The surface this binder covers is mostly helical, with loops along one edge, and it mixes acidic and basic side chains with small greasy patches. It belongs to a TIGR02301 family protein from Chromatiaceae, and the sequence used may be only one domain of it. The binder is a nanobody, a single antibody domain that reaches its target mainly through three loops, CDR1, CDR2 and CDR3. Nothing here was measured in a binding experiment: structures and outcomes alike are computed.

Target sequence: MRRIGLAAGLLLAAALAQAEPLDEQTGQLLVNAVEAAYALDLFNSRCRSDQSGRRTDNLNKELVSRFRMTVLDVQDDLFPEGYYRDAQARMQRDFLARLRAMGGCDGAKQARLRDELTRRYDTAMGEIAARP

Starting nanobody: DVQLVESGGGLVQPGGSLRLSCAASESTSSNNFMAWYRQGPGEQRELVAVIFSDGDIQYADSVKGRFTISRDNAKNMVYLLMSNLRPEDTAVYYCNRGFPEPWGQGTQVTVSS

Residues are numbered sequentially along each chain as shown, not by an antibody scheme. In the starting model, the binder's CDR1 lay near the target's Q51, D57 and N60, with N32 and F33 both hydrogen-bonded to D57. In CDR2, F52 packed against K61 and V64, while D54 and D56 formed salt bridges with K61. In CDR3, F99 sat among D41, L42, G53 and T56, and R97 hydrogen-bonded to the backbone of Q51 and S52. From the framework, R45 paired with D76.

The first design combined two changes, Y59D/P100N. Y59, at the end of CDR2, had no steady contact with the target, and P100, in CDR3, came only marginally near Y38. The pair is predicted to improve binding, so both changes were carried into the new parent. The whole binder shifted in the model. D59 still touched nothing steadily, but the backbone of N100 now hydrogen-bonded to the target's R85, D1 formed a salt bridge with R85, and Y37 reached D73. The hydrogen bonds from N32 and F33 to D57 were lost. The new polar and charged contacts may outweigh those losses, but the two changes were not separated.

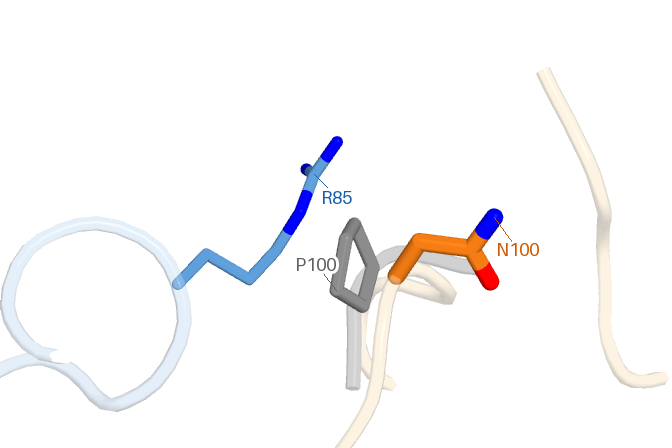
Close-up of P100N, with the old side chain in gray, the new one in orange and the target's R85 in blue, the old binder being laid onto the new pose. The close-ups each come from a single predicted structure, whose polar contacts are dashed; the text goes by what most predictions agree on, which may be fewer bonds.

Next came N31L in CDR1. In the parent, the side chain of N31 hydrogen-bonded to the backbone of the target's Q51 and S52 and packed against S52. The change is predicted to be neutral, and the parent stayed as it was. L31 had no steady contact, as expected when a greasy side chain replaces one that can hydrogen-bond. The binder's D54 also no longer sat close to the target's D57, and relief from that like-charge pairing may have offset the lost contacts.

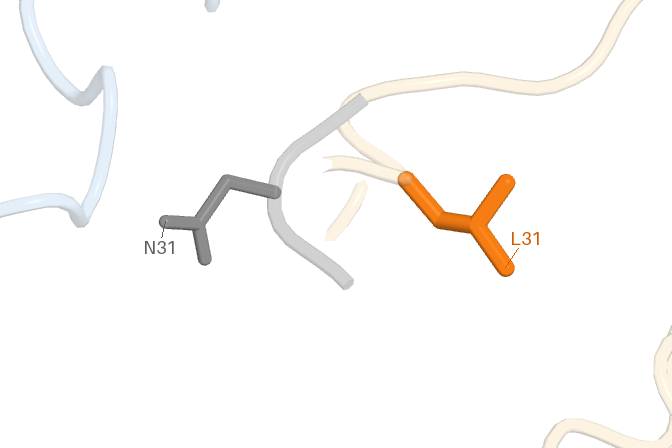
Close-up of N31L, with the old binder laid onto the new pose and no target residue close enough to be drawn.

F33W tested a larger aromatic residue in CDR1. F33 had been packing on the target's N60 and T70. With tryptophan there, predicted binding is stronger, and W33 was carried forward. It kept both neighbors and added V71 and L72, while Q58 lost a hydrogen bond to the backbone of S65. The likely reason is size: the broader ring system covers more of the greasy patch.

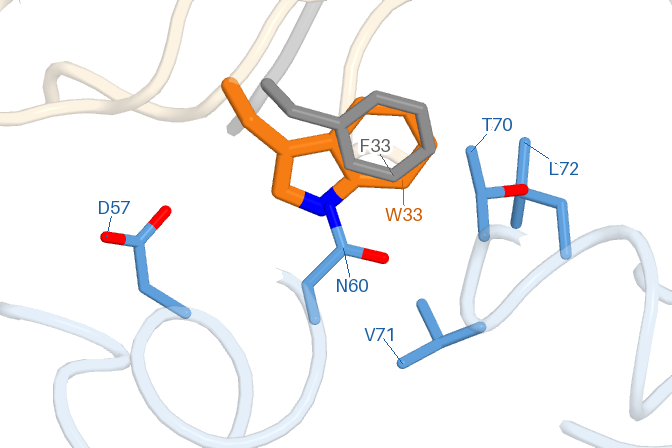
Close-up of F33W with the target's D57, N60, T70, V71 and L72.

The following design carried N96F, at the start of CDR3. N96 packed on the target's L72 and hydrogen-bonded to Y84. The swap left predicted binding about level, so N96 was kept. F96 packed on both L72 and Y84, and Y37 now touched L72 as well. Aromatic packing probably made up for the lost hydrogen bond without adding to it.

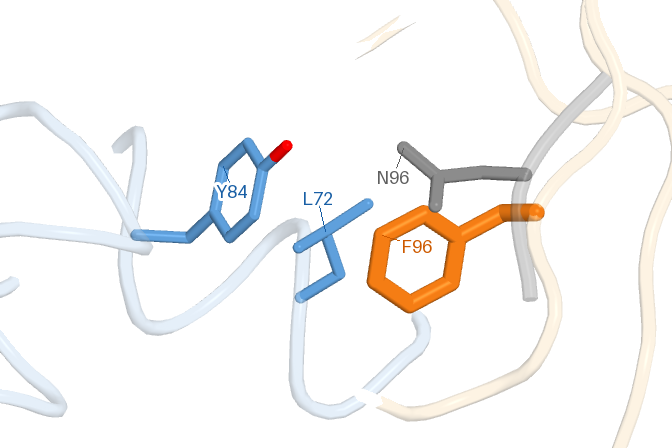
Close-up of N96F with the target's L72 and Y84.

In CDR2, S53K replaced a small residue that hydrogen-bonded to the target's D57 through both its backbone and its side chain. This was a much poorer predicted binder, and the parent stood. The model put the nanobody in a different pose, where K53 held no steady contact. Lysine's positive charge might have been expected to suit D57, but its length probably did not fit where serine had sat close.

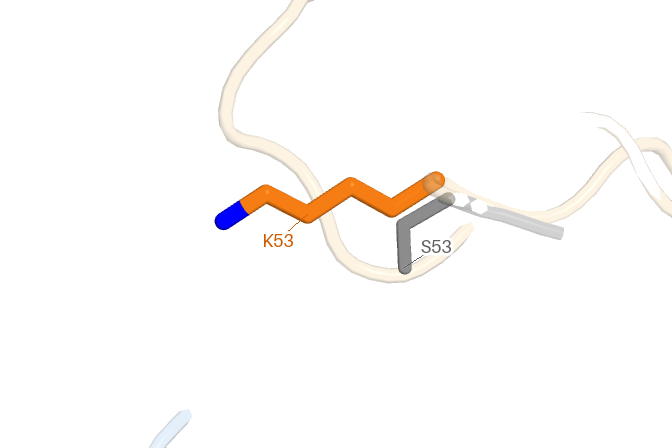
Close-up of S53K, with the old binder laid onto the new pose and no target residue close enough to be drawn.

D56E kept the negative charge in CDR2 and lengthened the side chain by one carbon. D56 packed on the target's K61 and formed a salt bridge with it. The change is predicted to make no real difference, and D56 was retained. E56 kept the salt bridge, which suggests that the charge matters more here than the exact length.

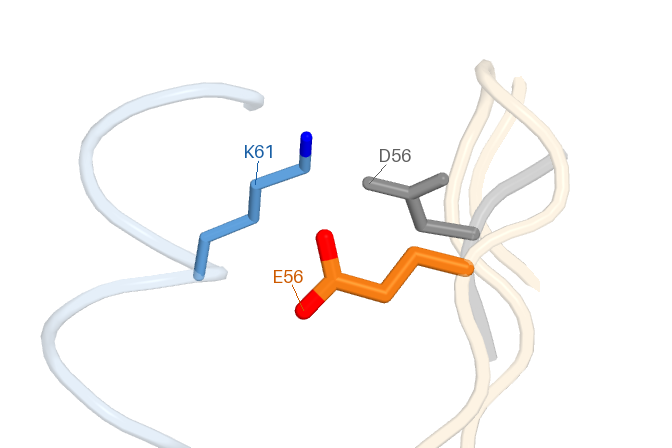
Close-up of D56E with the target's K61.

A triple change followed, F52D/D56E/E101I. F52 packed on the target's N60, K61 and V64, D56 paired with K61, and the backbone of E101, in CDR3, hydrogen-bonded to Y84. Together the three are predicted to impair binding severely, and none was kept. The model gave no trustworthy placement, so there are no new contacts to read. D56E had been neutral by itself, which points to F52D, E101I or the combination. Losing the aromatic ring of F52 from a greasy contact is a plausible cause, though not an isolated one.

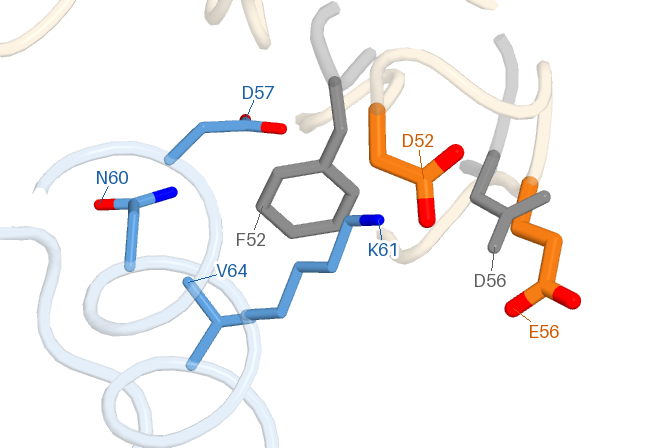
Close-up of F52D and D56E with the target's D57, N60, K61 and V64.

Another triple was V50H/N96F/P102Y. V50, in CDR2, packed on the target's V64, N96 touched L72 and Y84, and P102, near the end of CDR3, packed on R85. Predicted binding is far weaker, and the parent was unchanged. Again the interface could not be modelled reliably. N96F had been tolerated alone, so suspicion falls on V50H, P102Y or their combination. One possibility is that polar histidine suits V64 less well than valine did.

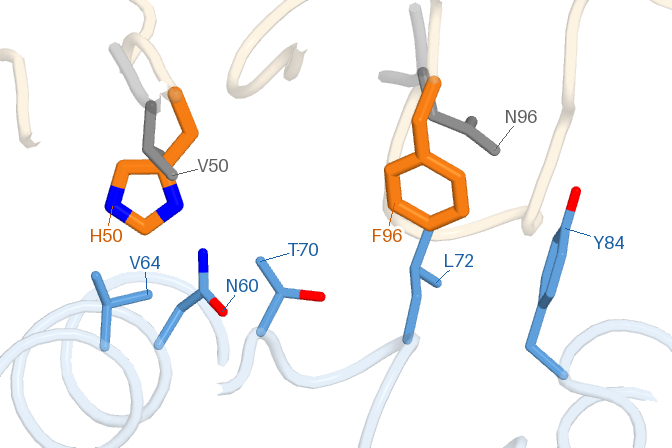
Close-up of V50H and N96F, the variant laid onto the earlier design's pose, with the target's N60, V64, T70, L72 and Y84.

P102I then changed that proline alone, giving up its packing on the target's R85 for a different greasy side chain. The single change is predicted to be strongly deleterious, and P102 stayed. No dependable pose emerged. One contact with R85 hardly accounts for so large a drop; proline's rigidity may help hold CDR3 in shape.

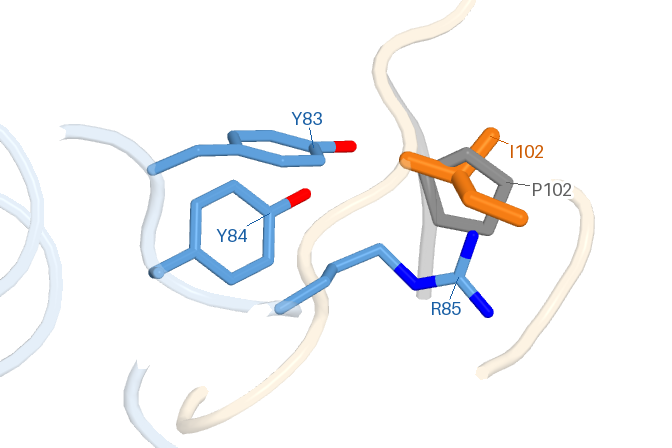
Close-up of P102I, the variant laid onto the earlier design's pose, with the target's Y83, Y84 and R85.

N100S/E101S shortened two neighbors in CDR3. N100 hydrogen-bonded to the target's R85 and packed on R85 and Q88, while E101 hydrogen-bonded to Y84 through its backbone. The pair is predicted to be neutral, and neither change was adopted. S100 was left with only a marginal approach to Q88, but S101 kept the backbone bond to Y84, and W33 gained packing on D57. The side chains of N100 and E101 seem to have contributed little.

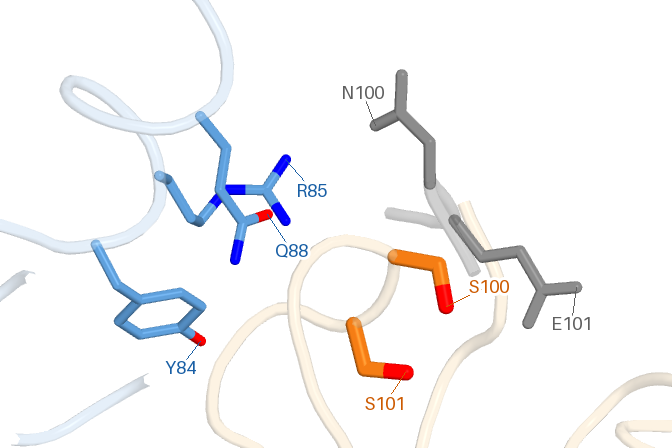
Close-up of N100S and E101S with the target's Y84, R85 and Q88.

W33F/N100V/E101P returned position 33 to phenylalanine and altered the same two CDR3 neighbors. W33 packed on the target's N60, T70, V71 and L72, N100 met R85 and Q88, and the backbone of E101 bonded to Y84. This was a better predicted binder than the parent, and all three changes were carried forward. In a shifted pose, F33 kept T70, V71 and L72, V100 packed on L72, D76 and Y84, and P101 preserved the backbone bond to Y84. L47 also gained packing on R68, while Y37 lost its contacts with D73. Valine's greasy side chain probably suits L72 and Y84, but the credit belongs to the set.

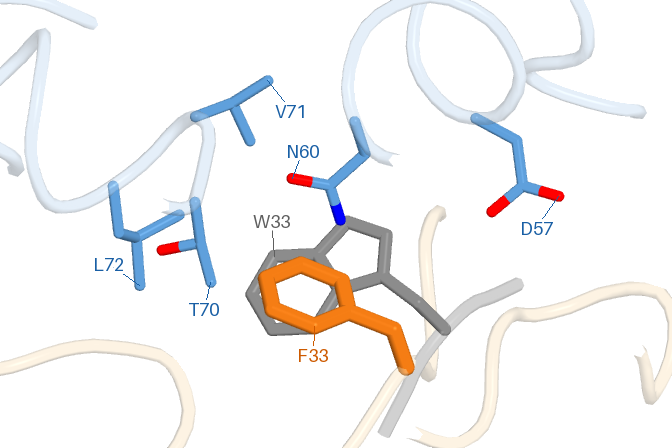
Close-up of W33F with the target's D57, N60, T70, V71 and L72.

F52I/D56V went back to CDR2, where F52 packed on the target's N60, K61 and V64 and D56 held its salt bridge with K61. The pair is predicted to be highly deleterious, and the parent remained. No reliable pose came out of the model. Valine cannot pair with K61 by charge, and isoleucine lacks an aromatic ring; either loss could be responsible.

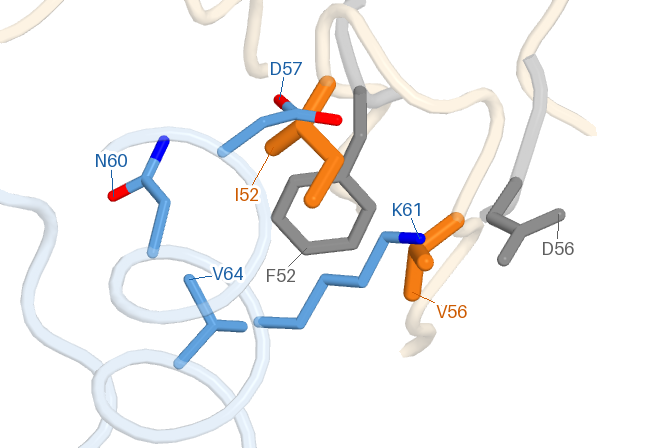
Close-up of F52I and D56V, the variant laid onto the earlier design's pose, with the target's D57, N60, K61 and V64.

F33L/D54Y/R97L changed all three loops. F33 packed on the target's T70, V71 and L72; D54 paired with K61 despite lying close to D57; and the backbone of R97 hydrogen-bonded to T70. Predicted binding is drastically weaker, so the parent was kept. The complex had no convincing placement. Loss of the charge facing K61 may have contributed, but the three effects cannot be told apart.

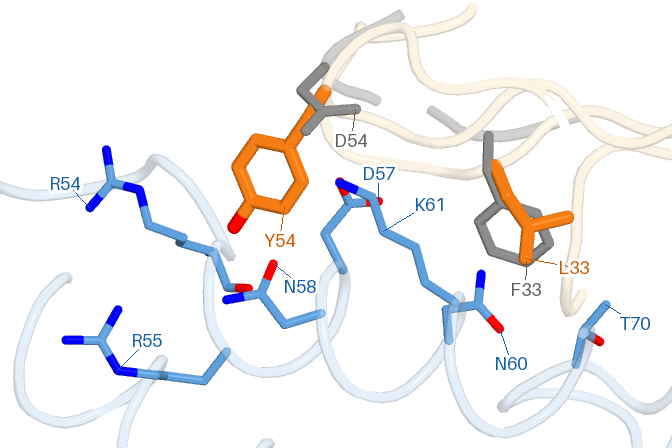
Close-up of F33L and D54Y, the variant laid onto the earlier design's pose, with the target's R54, R55, D57, N58, N60, K61 and T70.

G98K put a long, charged side chain in CDR3, where glycine came only marginally near the target's T70 and D73. It is predicted to impair binding badly, and G98 was retained. Yet K98 packed on L72 and D73 and formed a salt bridge with D76. The binder shifted, F33 lost V71 and L72, and Q58 lost a bond to the backbone of K61. The added bulk may have disturbed these neighbors, though the contacts do not fully explain the size of the fall.

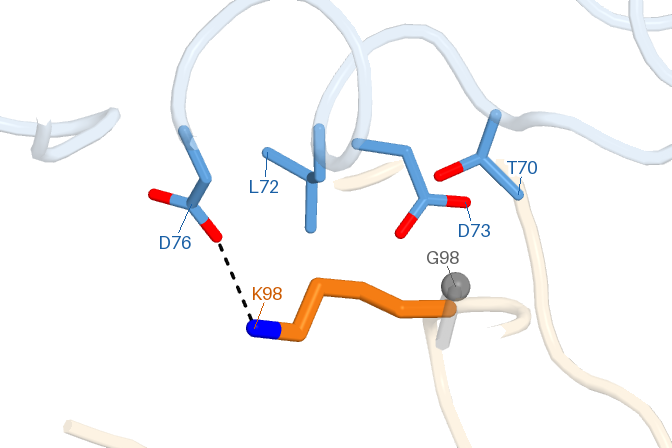
Close-up of G98K with the target's T70, L72, D73 and D76.

Q58D, in CDR2, replaced a side chain that hydrogen-bonded to the backbone of the target's K61 and S65 and packed on V64 and S65. The design is a far poorer predicted binder, and Q58 stayed. No firm pose was found. Aspartate is shorter and negatively charged, so it probably cannot replace glutamine's neutral, longer reach.

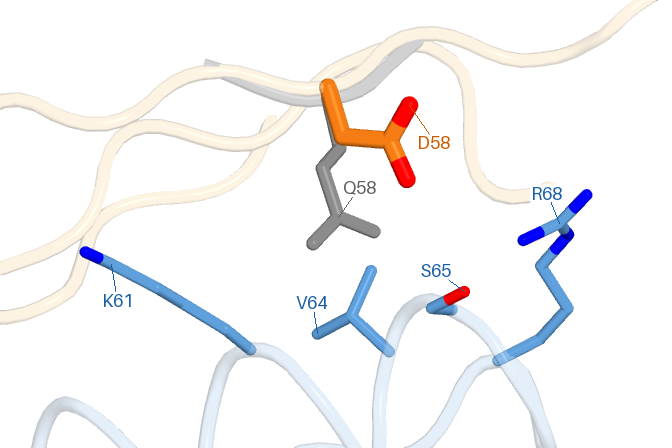
Close-up of Q58D, the variant laid onto the earlier design's pose, with the target's K61, V64, S65 and R68.

The best design overall was therefore the one that brought in V100 and P101 and restored F33. It differs from the start by Y59D, P100V and E101P, and its predicted binding is far stronger.

Final nanobody: DVQLVESGGGLVQPGGSLRLSCAASESTSSNNFMAWYRQGPGEQRELVAVIFSDGDIQDADSVKGRFTISRDNAKNMVYLLMSNLRPEDTAVYYCNRGFVPPWGQGTQVTVSS

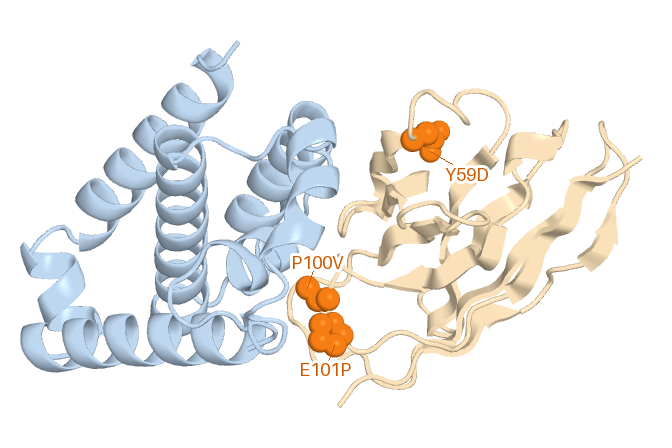
The whole final complex, with the target in pale blue, the binder in pale orange and the side chains that differ from the start as orange spheres.

For this target, the predictions favor an aromatic residue at binder position 33, against the target's T70, V71 and L72; both phenylalanine and tryptophan served, while leucine was tried only in a failed combination. They also favor keeping F52 against N60, K61 and V64, though its replacements were never tested alone. Position 56 wants a negative charge facing K61, and aspartate and glutamate did equally well. D54 also pairs with K61, but its own importance remains untested.

The clearest single-change lessons are to keep S53 small beside D57, Q58 neutral and long enough to reach the backbone of K61 and S65, G98 without a side chain, and P102 as proline. Positions 31 and 96 are more forgiving. At position 100, a greasy residue facing L72 and Y84 appears in the best design, with the credit shared. Position 101 seems to work through its backbone bond to Y84, which serine and proline both preserved. What to avoid is a long lysine at 53 or 98, even where an acidic partner lies near: a new salt bridge did not rescue the prediction when the surrounding fit was disturbed.